Nanobody variants against ribosomal RNA small subunit methyltransferase E

The target, methyltransferase E from Thermodesulfobacteriota: MYSVSTRSLMRRFFTPQITFTHSSADLPRDVAHHISTVLRLRTDDRIVLCDGRGGCAECRIDEISPKRCRVTRLRHWLEQETALPVTLIQGLPHSDKLDLILQKTTELGVQQVRPVRCQRCQYPIAPAKAARKLERWQKIVTEAARQSERSWLPEVAALCSFEEALQHCDADVKLVLWEQADQPLQRVLPEISPDRVAVVVGPEGGLAQEEVALAVEHGFVAVGLGPRILRTETAGMALMAILQYQYGDLNRIPREQIVSE

The starting nanobody: EVQLVESGGGLVQPGGSLRLSCAASGFTFSSYEMHWVRQAPGKGLEWIGRISKSGYTDYAPSLKSLVTISRDNSKNTLYLQMNSLRAEDTATYYCVRGGDGFGDRNLDHWGQGTTVTVSS

The two are predicted to dock like this:
């Protein structure tokens, strides 16, 4: 019988733009408020500040109030991403489904989510609102990354057309999930781990045949995922889990976290 | 013993280009993902990019159009090409060995670094 080492009690925060002066820094006001008011941390408590690209600093809280948090950097290090790099090209669904997709695929190790306009999208976003929606989506991803203790911040890409997303996709393995596909995922997944995977999942109404044909022209392989109809948010999460199990870190435990007596 | 030795740093003018090299020894270079990381004065560590065993590259978005990482497995050497250098690119640049397929997050094998100064 073994016990897995518990995670560090130090909370993690993304603060990509702070500057340390003689190892001291003031945190952004929203982070200070969260630390003080929500988490109720105190002077001399330890936290980890992450830059979103694996850079991490263990810090001691020197001063804390709802409006201000000053810290001293005690040490710093770099962490690598252990998840398989996966881009999820997601046909834009209803807002609350997209929020769930962002939260849960972040937890599962997604590297990038790109919302796209598809023929059967029912909830379009006005161009005037696109920048604000992107900011909101990135905040959702940032909080999910913090809660799941990722040190590499996944990105939400700007909303674009379906064709633009296909044209600019750079991946070794490109998959499009389609309910009418005639081959299962296992048939198309290579034995040797790819460096990067891209996956297209349609909106609630699915992808039109013309959209799947366009994806195939761009090197995507149409695949099916079981015999049942999956909701769009279920499909994205399931595919992420399968890919991260097969090639990523869901099938691995860090050596230092396995403790036996 | 794992060793990573960076070279090619120095003083360059804004707008210039520079190629950094990292000579690797003490391990099977071709079996590892490799990273470039920099640290500007007074700042934390900043990831620049990585190159996989097979040559696939991934870069920090802000640097994507300015840098190129390559490797020559026959010479156990990692390269960083930097173009259109700006004062903000002044930093110590580190070669870092990445993962070998285990889920360990820590990067424990670093070079000593080479300093790049971008100044008129």

The binder's framework rests against target Arg53, Trp152 and the strand His76 to Leu78. CDR2 meets target Asp195 and Arg196, while CDR3 runs along target Glu79 and Gln80. Numbering is sequential along each chain and follows no antibody scheme. All structures and outcomes come from comparing computed models, and none is measured. Each candidate is judged against its parent, the best design so far.

1. With p.Gly101Gln and p.Arg105Thr, the binder is predicted to lose affinity. In the parent's CDR3, the Gly101 backbone hydrogen-bonds to target Arg252, while Arg105 forms a salt bridge with target Glu79 and bonds to the backbones of target Gln80 and Glu149. The candidate cannot be placed reliably, and the pairing hides each replacement's share of the loss.

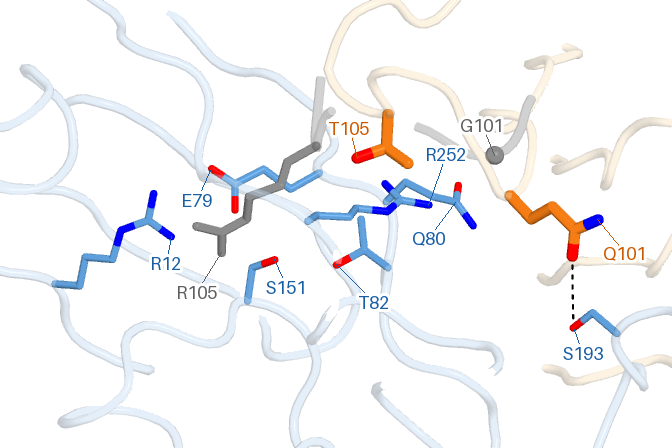
Replacements p.Gly101Gln and p.Arg105Thr near target Glu79, Gln80 and Arg252, with old side chains gray, new ones orange and target residues blue. In every panel, a dashed line is a polar contact in that particular model; only those that persist from model to model count as bonds in the text.

2. The modelled interface for p.Arg105Ile is worse than the parent's. Again no dependable pose emerges. Isoleucine cannot reproduce arginine's side-chain bonds to target Glu79 and Glu149, and its branching may also constrain the loop.

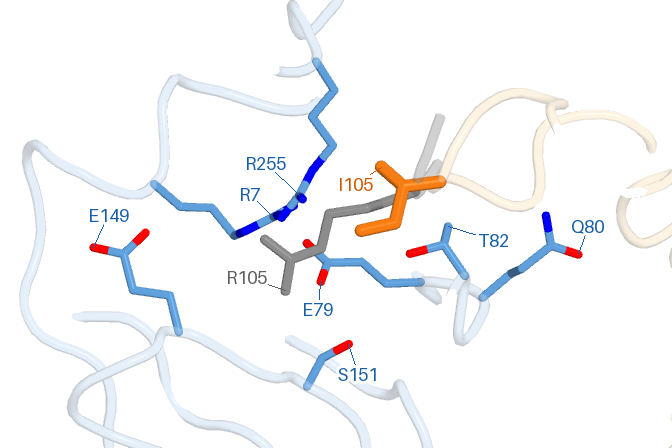
Replacement p.Arg105Ile beside target Glu79, Gln80 and Glu149.

3. In the candidate with p.Gly98Asp and p.Phe102Met, predicted recognition of the target is poorer. These CDR3 positions only graze target Gln80 and Arg252, respectively, in the parent, and the new pose is uncertain, so contacts do not explain the result.

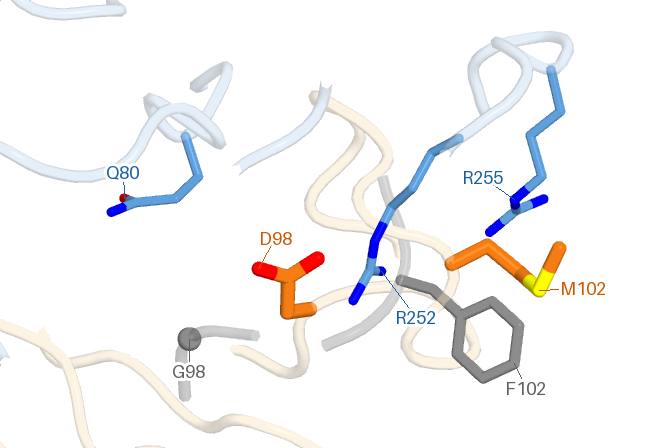
Replacements p.Gly98Asp and p.Phe102Met with target Gln80, Arg252 and Arg255.

4. The p.Tyr56Phe candidate is predicted to associate far more readily, and becomes the parent. In CDR2, Tyr56 lies against target Asp195 and Arg196; phenylalanine keeps both and adds target Asp170, Ala171 and Asp172. Shedding a hydroxyl that is costly to bury probably lets the ring settle between these loops. Binder Lys53 also gains a salt bridge to target Asp195.

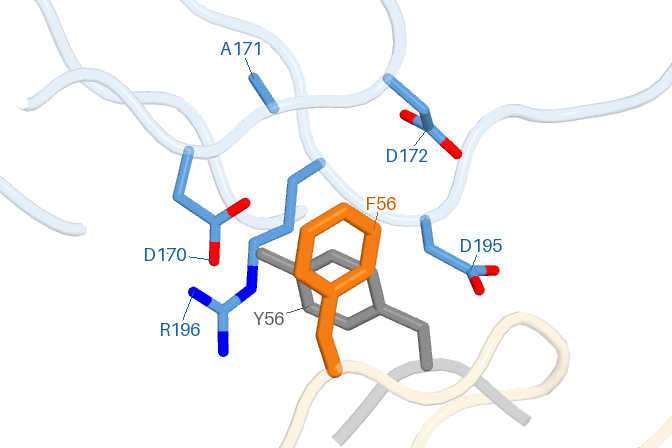
Replacement p.Tyr56Phe among target Asp170 to Asp172, Asp195 and Arg196.

5. After p.Ser52Gly and p.Ser54Arg, expected affinity rises, and both are carried forward. The serines' side-chain hydrogen bonds to target Asp195 go, as does binder Lys53's salt bridge. In exchange, Arg54 pairs with target Asp172 and bonds to the target Ile192 backbone, while the backbones of binder Gly55 and Phe56 engage Asp195. A positive charge plausibly suits this acidic patch, though neither replacement is tested alone.

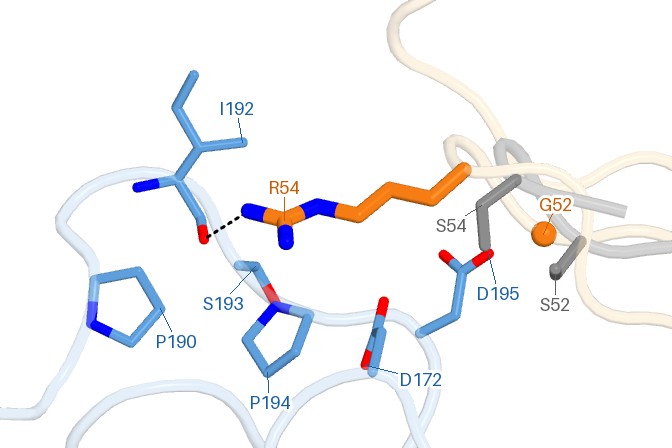
Replacements p.Ser52Gly and p.Ser54Arg near target Asp172 and Ile192 to Asp195.

6. Together, p.Phe102Tyr and p.Arg105Ile give a worse computed interface than the parent's. Binder residue 102 trades contact with target Arg255 for a hydrogen bond to the target Glu191 backbone. Ile105 leans on target Thr82 and Arg252, abandoning arginine's bonds to Glu79, Gln80 and Glu149. Binder Gly99 also releases target Gln80, suggesting a less well anchored CDR3.

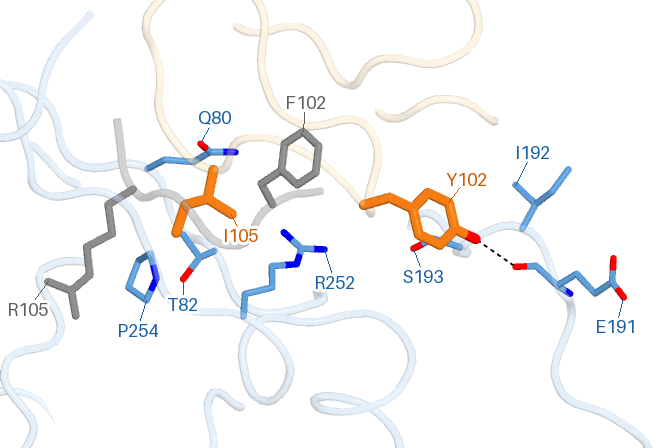
Replacements p.Phe102Tyr and p.Arg105Ile near target Thr82, Glu191 and Arg252, with the parent superposed on the new pose.

7. With p.Phe56Ile and p.Arg105Gly, predicted recognition is better, and this becomes the parent. The pose shifts. Ile56 keeps the ring's contacts and also reaches target Arg196. Gly105 gives up the salt bridge to target Glu79 but still bonds to Gln80 through its backbone, and no longer puts a positive charge near target Arg12. Binder Arg50 and Lys53 gain hydrogen bonds to the target backbone at Asp195 and Ser193. This comparison alone cannot divide the credit.

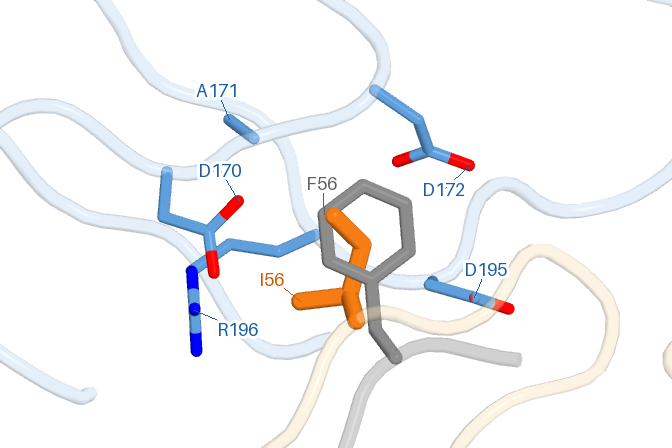
Replacement p.Phe56Ile against target Asp170 to Asp172, Asp195 and Arg196.

8. The candidate carrying p.Arg50Tyr and p.Asp58Ile is expected to associate far less readily than the parent. There, binder Arg50 bonds to the target Asp195 backbone and binder Asp58 forms a salt bridge with target Arg196. No convincing pose remains, perhaps because both polar anchors are replaced at once.

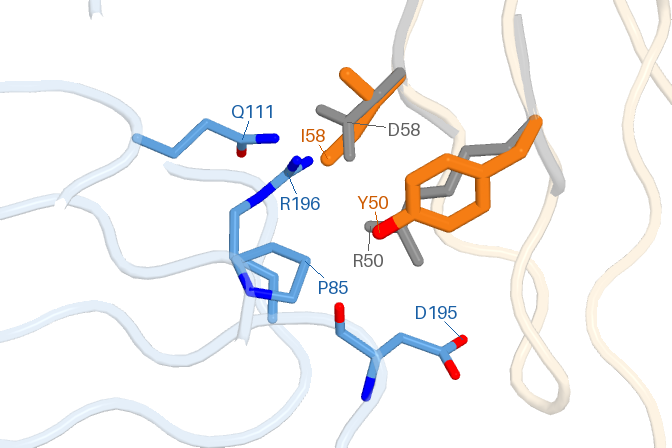
Replacements p.Arg50Tyr and p.Asp58Ile, laid onto the parent's pose near target Asp195 and Arg196.

9. After p.Lys53Ser, predicted affinity falls. Serine preserves the backbone hydrogen bond to target Asp195 but loses lysine's salt bridge to that residue and its bond to the target Ser193 backbone. A short, neutral side chain apparently cannot reach across this loop as lysine does.

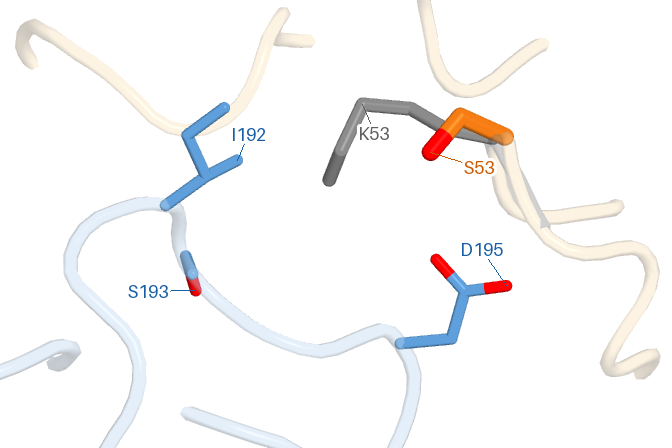
Replacement p.Lys53Ser beside target Ile192, Ser193 and Asp195.

10. For p.Arg50Gly with p.Gly52His, the modelled interface is far worse. Glycine removes the side chain that bonds to the target Asp195 backbone, and histidine adds bulk where Gly52 just brushes that residue. Lost bonding and crowding are both plausible, but the pose is too uncertain to tell.

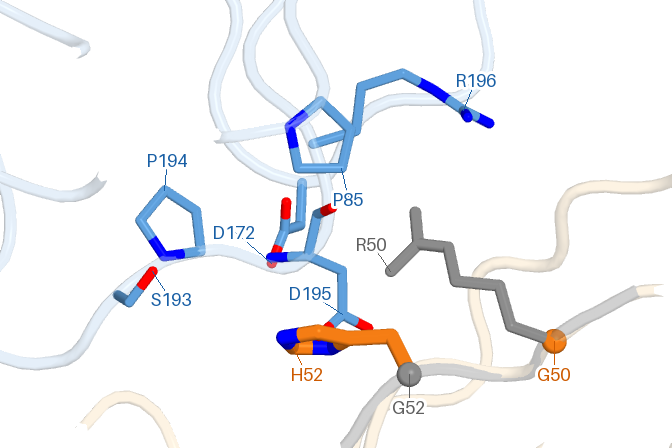
Replacements p.Arg50Gly and p.Gly52His, laid onto the parent's pose near target Ser193 to Arg196.

11. In the p.Asn106Ile candidate, computed recognition is poorer. This CDR3 residue exchanges a backbone hydrogen bond to target Gln80 for packing against target Trp77. Across the interface, binder Lys53 loses its side-chain bonds to target Ser193 and Asp195, so the new nonpolar contact may come at CDR2's expense.

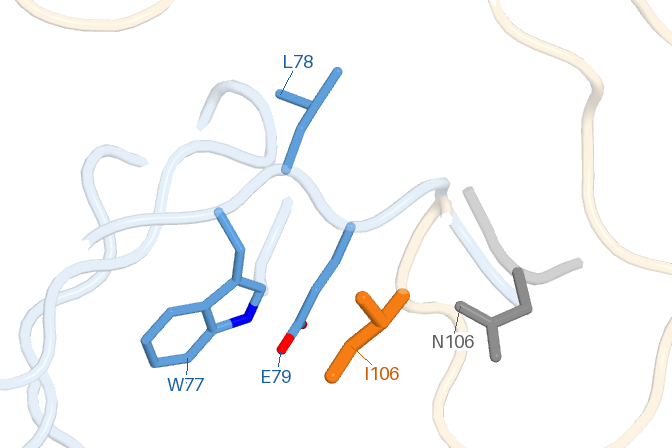
Replacement p.Asn106Ile by target Trp77 to Glu79, with the parent superposed on the new pose.

12. With p.Ile56Phe, the binder is predicted to associate far less readily. The ring retains most of isoleucine's contacts but misses target Arg196, and binder Phe102 leaves target Ile192. The contact changes are modest for so large a drop, but this reversal isolates position 56. With Gly105 present, isoleucine is strongly favored, which suggests it drives the gain in candidate 7.

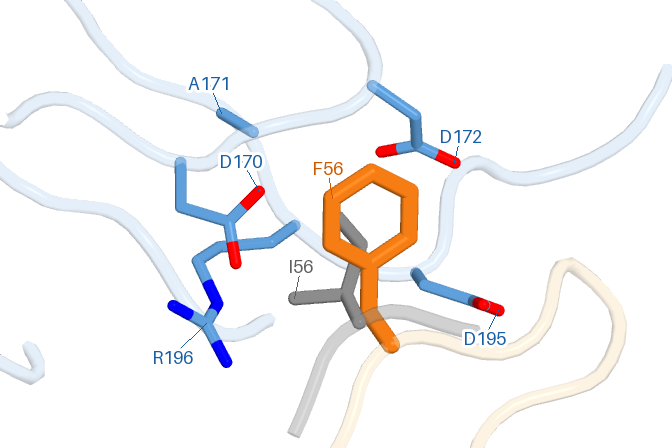
Replacement p.Ile56Phe among target Asp170 to Asp172, Asp195 and Arg196.

13. After p.Phe102Trp and p.Leu107Tyr, expected affinity is about level, and the parent stays. Binder residue 102 moves from target Ile192 to Arg252, while Tyr107 keeps leucine's contact with target Gln80 and adds Leu78. The larger side chains seem to be accommodated without net benefit.

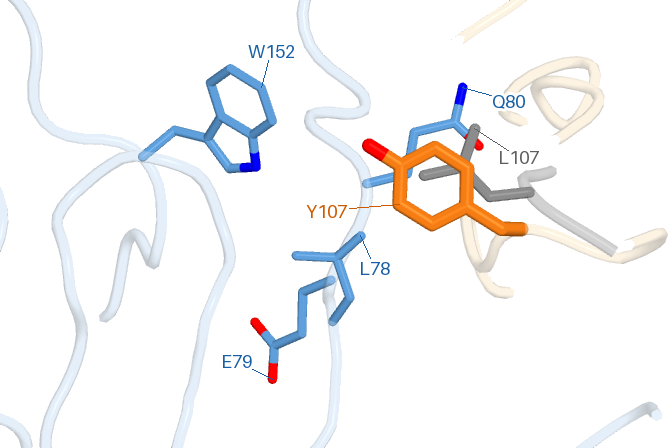
Replacement p.Leu107Tyr near target Leu78, Gln80 and Trp152.

14. The modelled interface for p.Gly101His with p.Asn106Tyr roughly equals the parent's, so neither is kept. Where glycine skims target Ser193, His101 packs against target Ile192, a contact binder Phe102 loses. Tyr106 rests on target Gln80, but the backbone bonds to it from binder residues 105 and 106 disappear. Gains and losses appear to cancel.

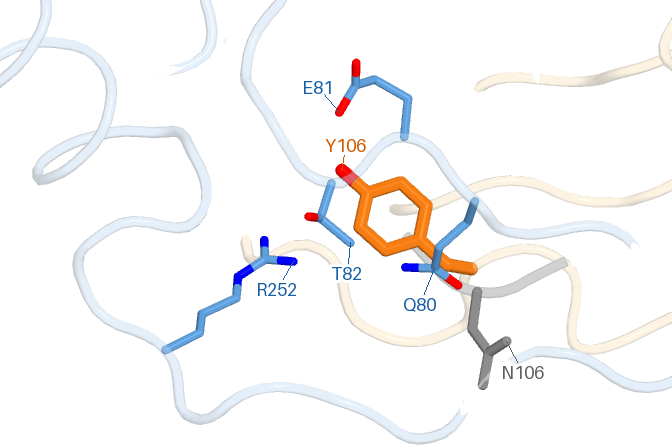
Replacement p.Asn106Tyr beside target Gln80 to Thr82 and Arg252.

15. With p.Arg54Trp and p.Asn106Gly, predicted recognition is essentially unchanged, and the parent is retained. Trp54 lacks arginine's salt bridge to target Asp172 but keeps the hydrogen bonds and spreads over target Ile192, Pro194 and Asp195. Binder Lys53 loses its salt bridge too, so broader packing may be compensating for charge pairing. Gly106 preserves the backbone bond to target Gln80.

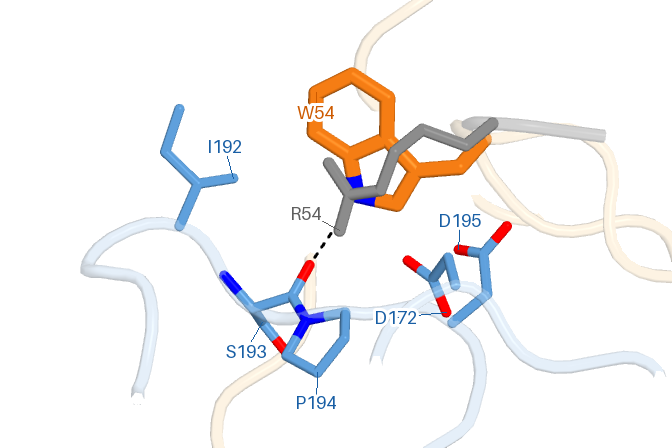
Replacement p.Arg54Trp against target Asp172 and Ile192 to Asp195.

The best design overall is candidate 7, predicted to bind far better than the start. It carries p.Ser52Gly, p.Ser54Arg, p.Tyr56Ile and p.Arg105Gly.

Its sequence: EVQLVESGGGLVQPGGSLRLSCAASGFTFSSYEMHWVRQAPGKGLEWIGRIGKRGITDYAPSLKSLVTISRDNSKNTLYLQMNSLRAEDTATYYCVRGGDGFGDGNLDHWGQGTTVTVSS

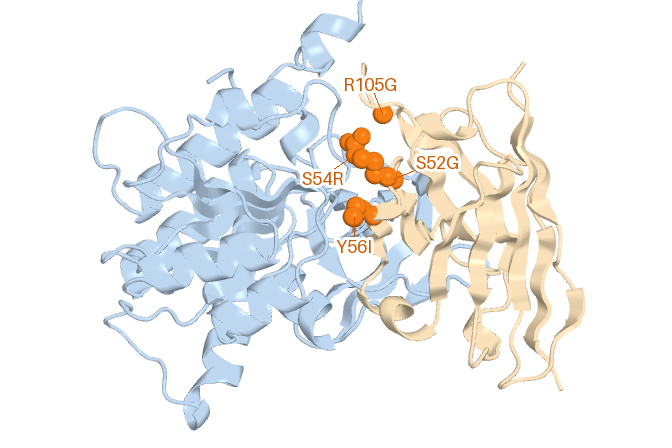
The whole final complex, with the target pale blue, the binder pale orange and side chains that differ from the start as orange spheres.

The predictions favor a binder whose CDR2 fits closely against target Asp170 to Asp172 and Ser193 to Arg196. Binder position 56 does best with a compact nonpolar side chain: isoleucine outranks phenylalanine, which earlier outranks tyrosine. Lysine is preferred to serine at 53. Position 54 suits a large residue, arginine or tryptophan, alongside Gly52, though that evidence comes from paired replacements. Binder Arg50 and Asp58 look worth preserving as polar anchors.

In the framework, which is never varied, binder Val37, Leu45 and Trp110 cover target Leu78, and binder Trp47 meets target Arg53 and Trp152. CDR3 holds target Gln80 largely through backbone bonds and tolerates several aromatic replacements without gain. The models disfavor isoleucine at binder positions 105 and 106 and, less certainly because each comes with another change, threonine at 105 and bulk at 52.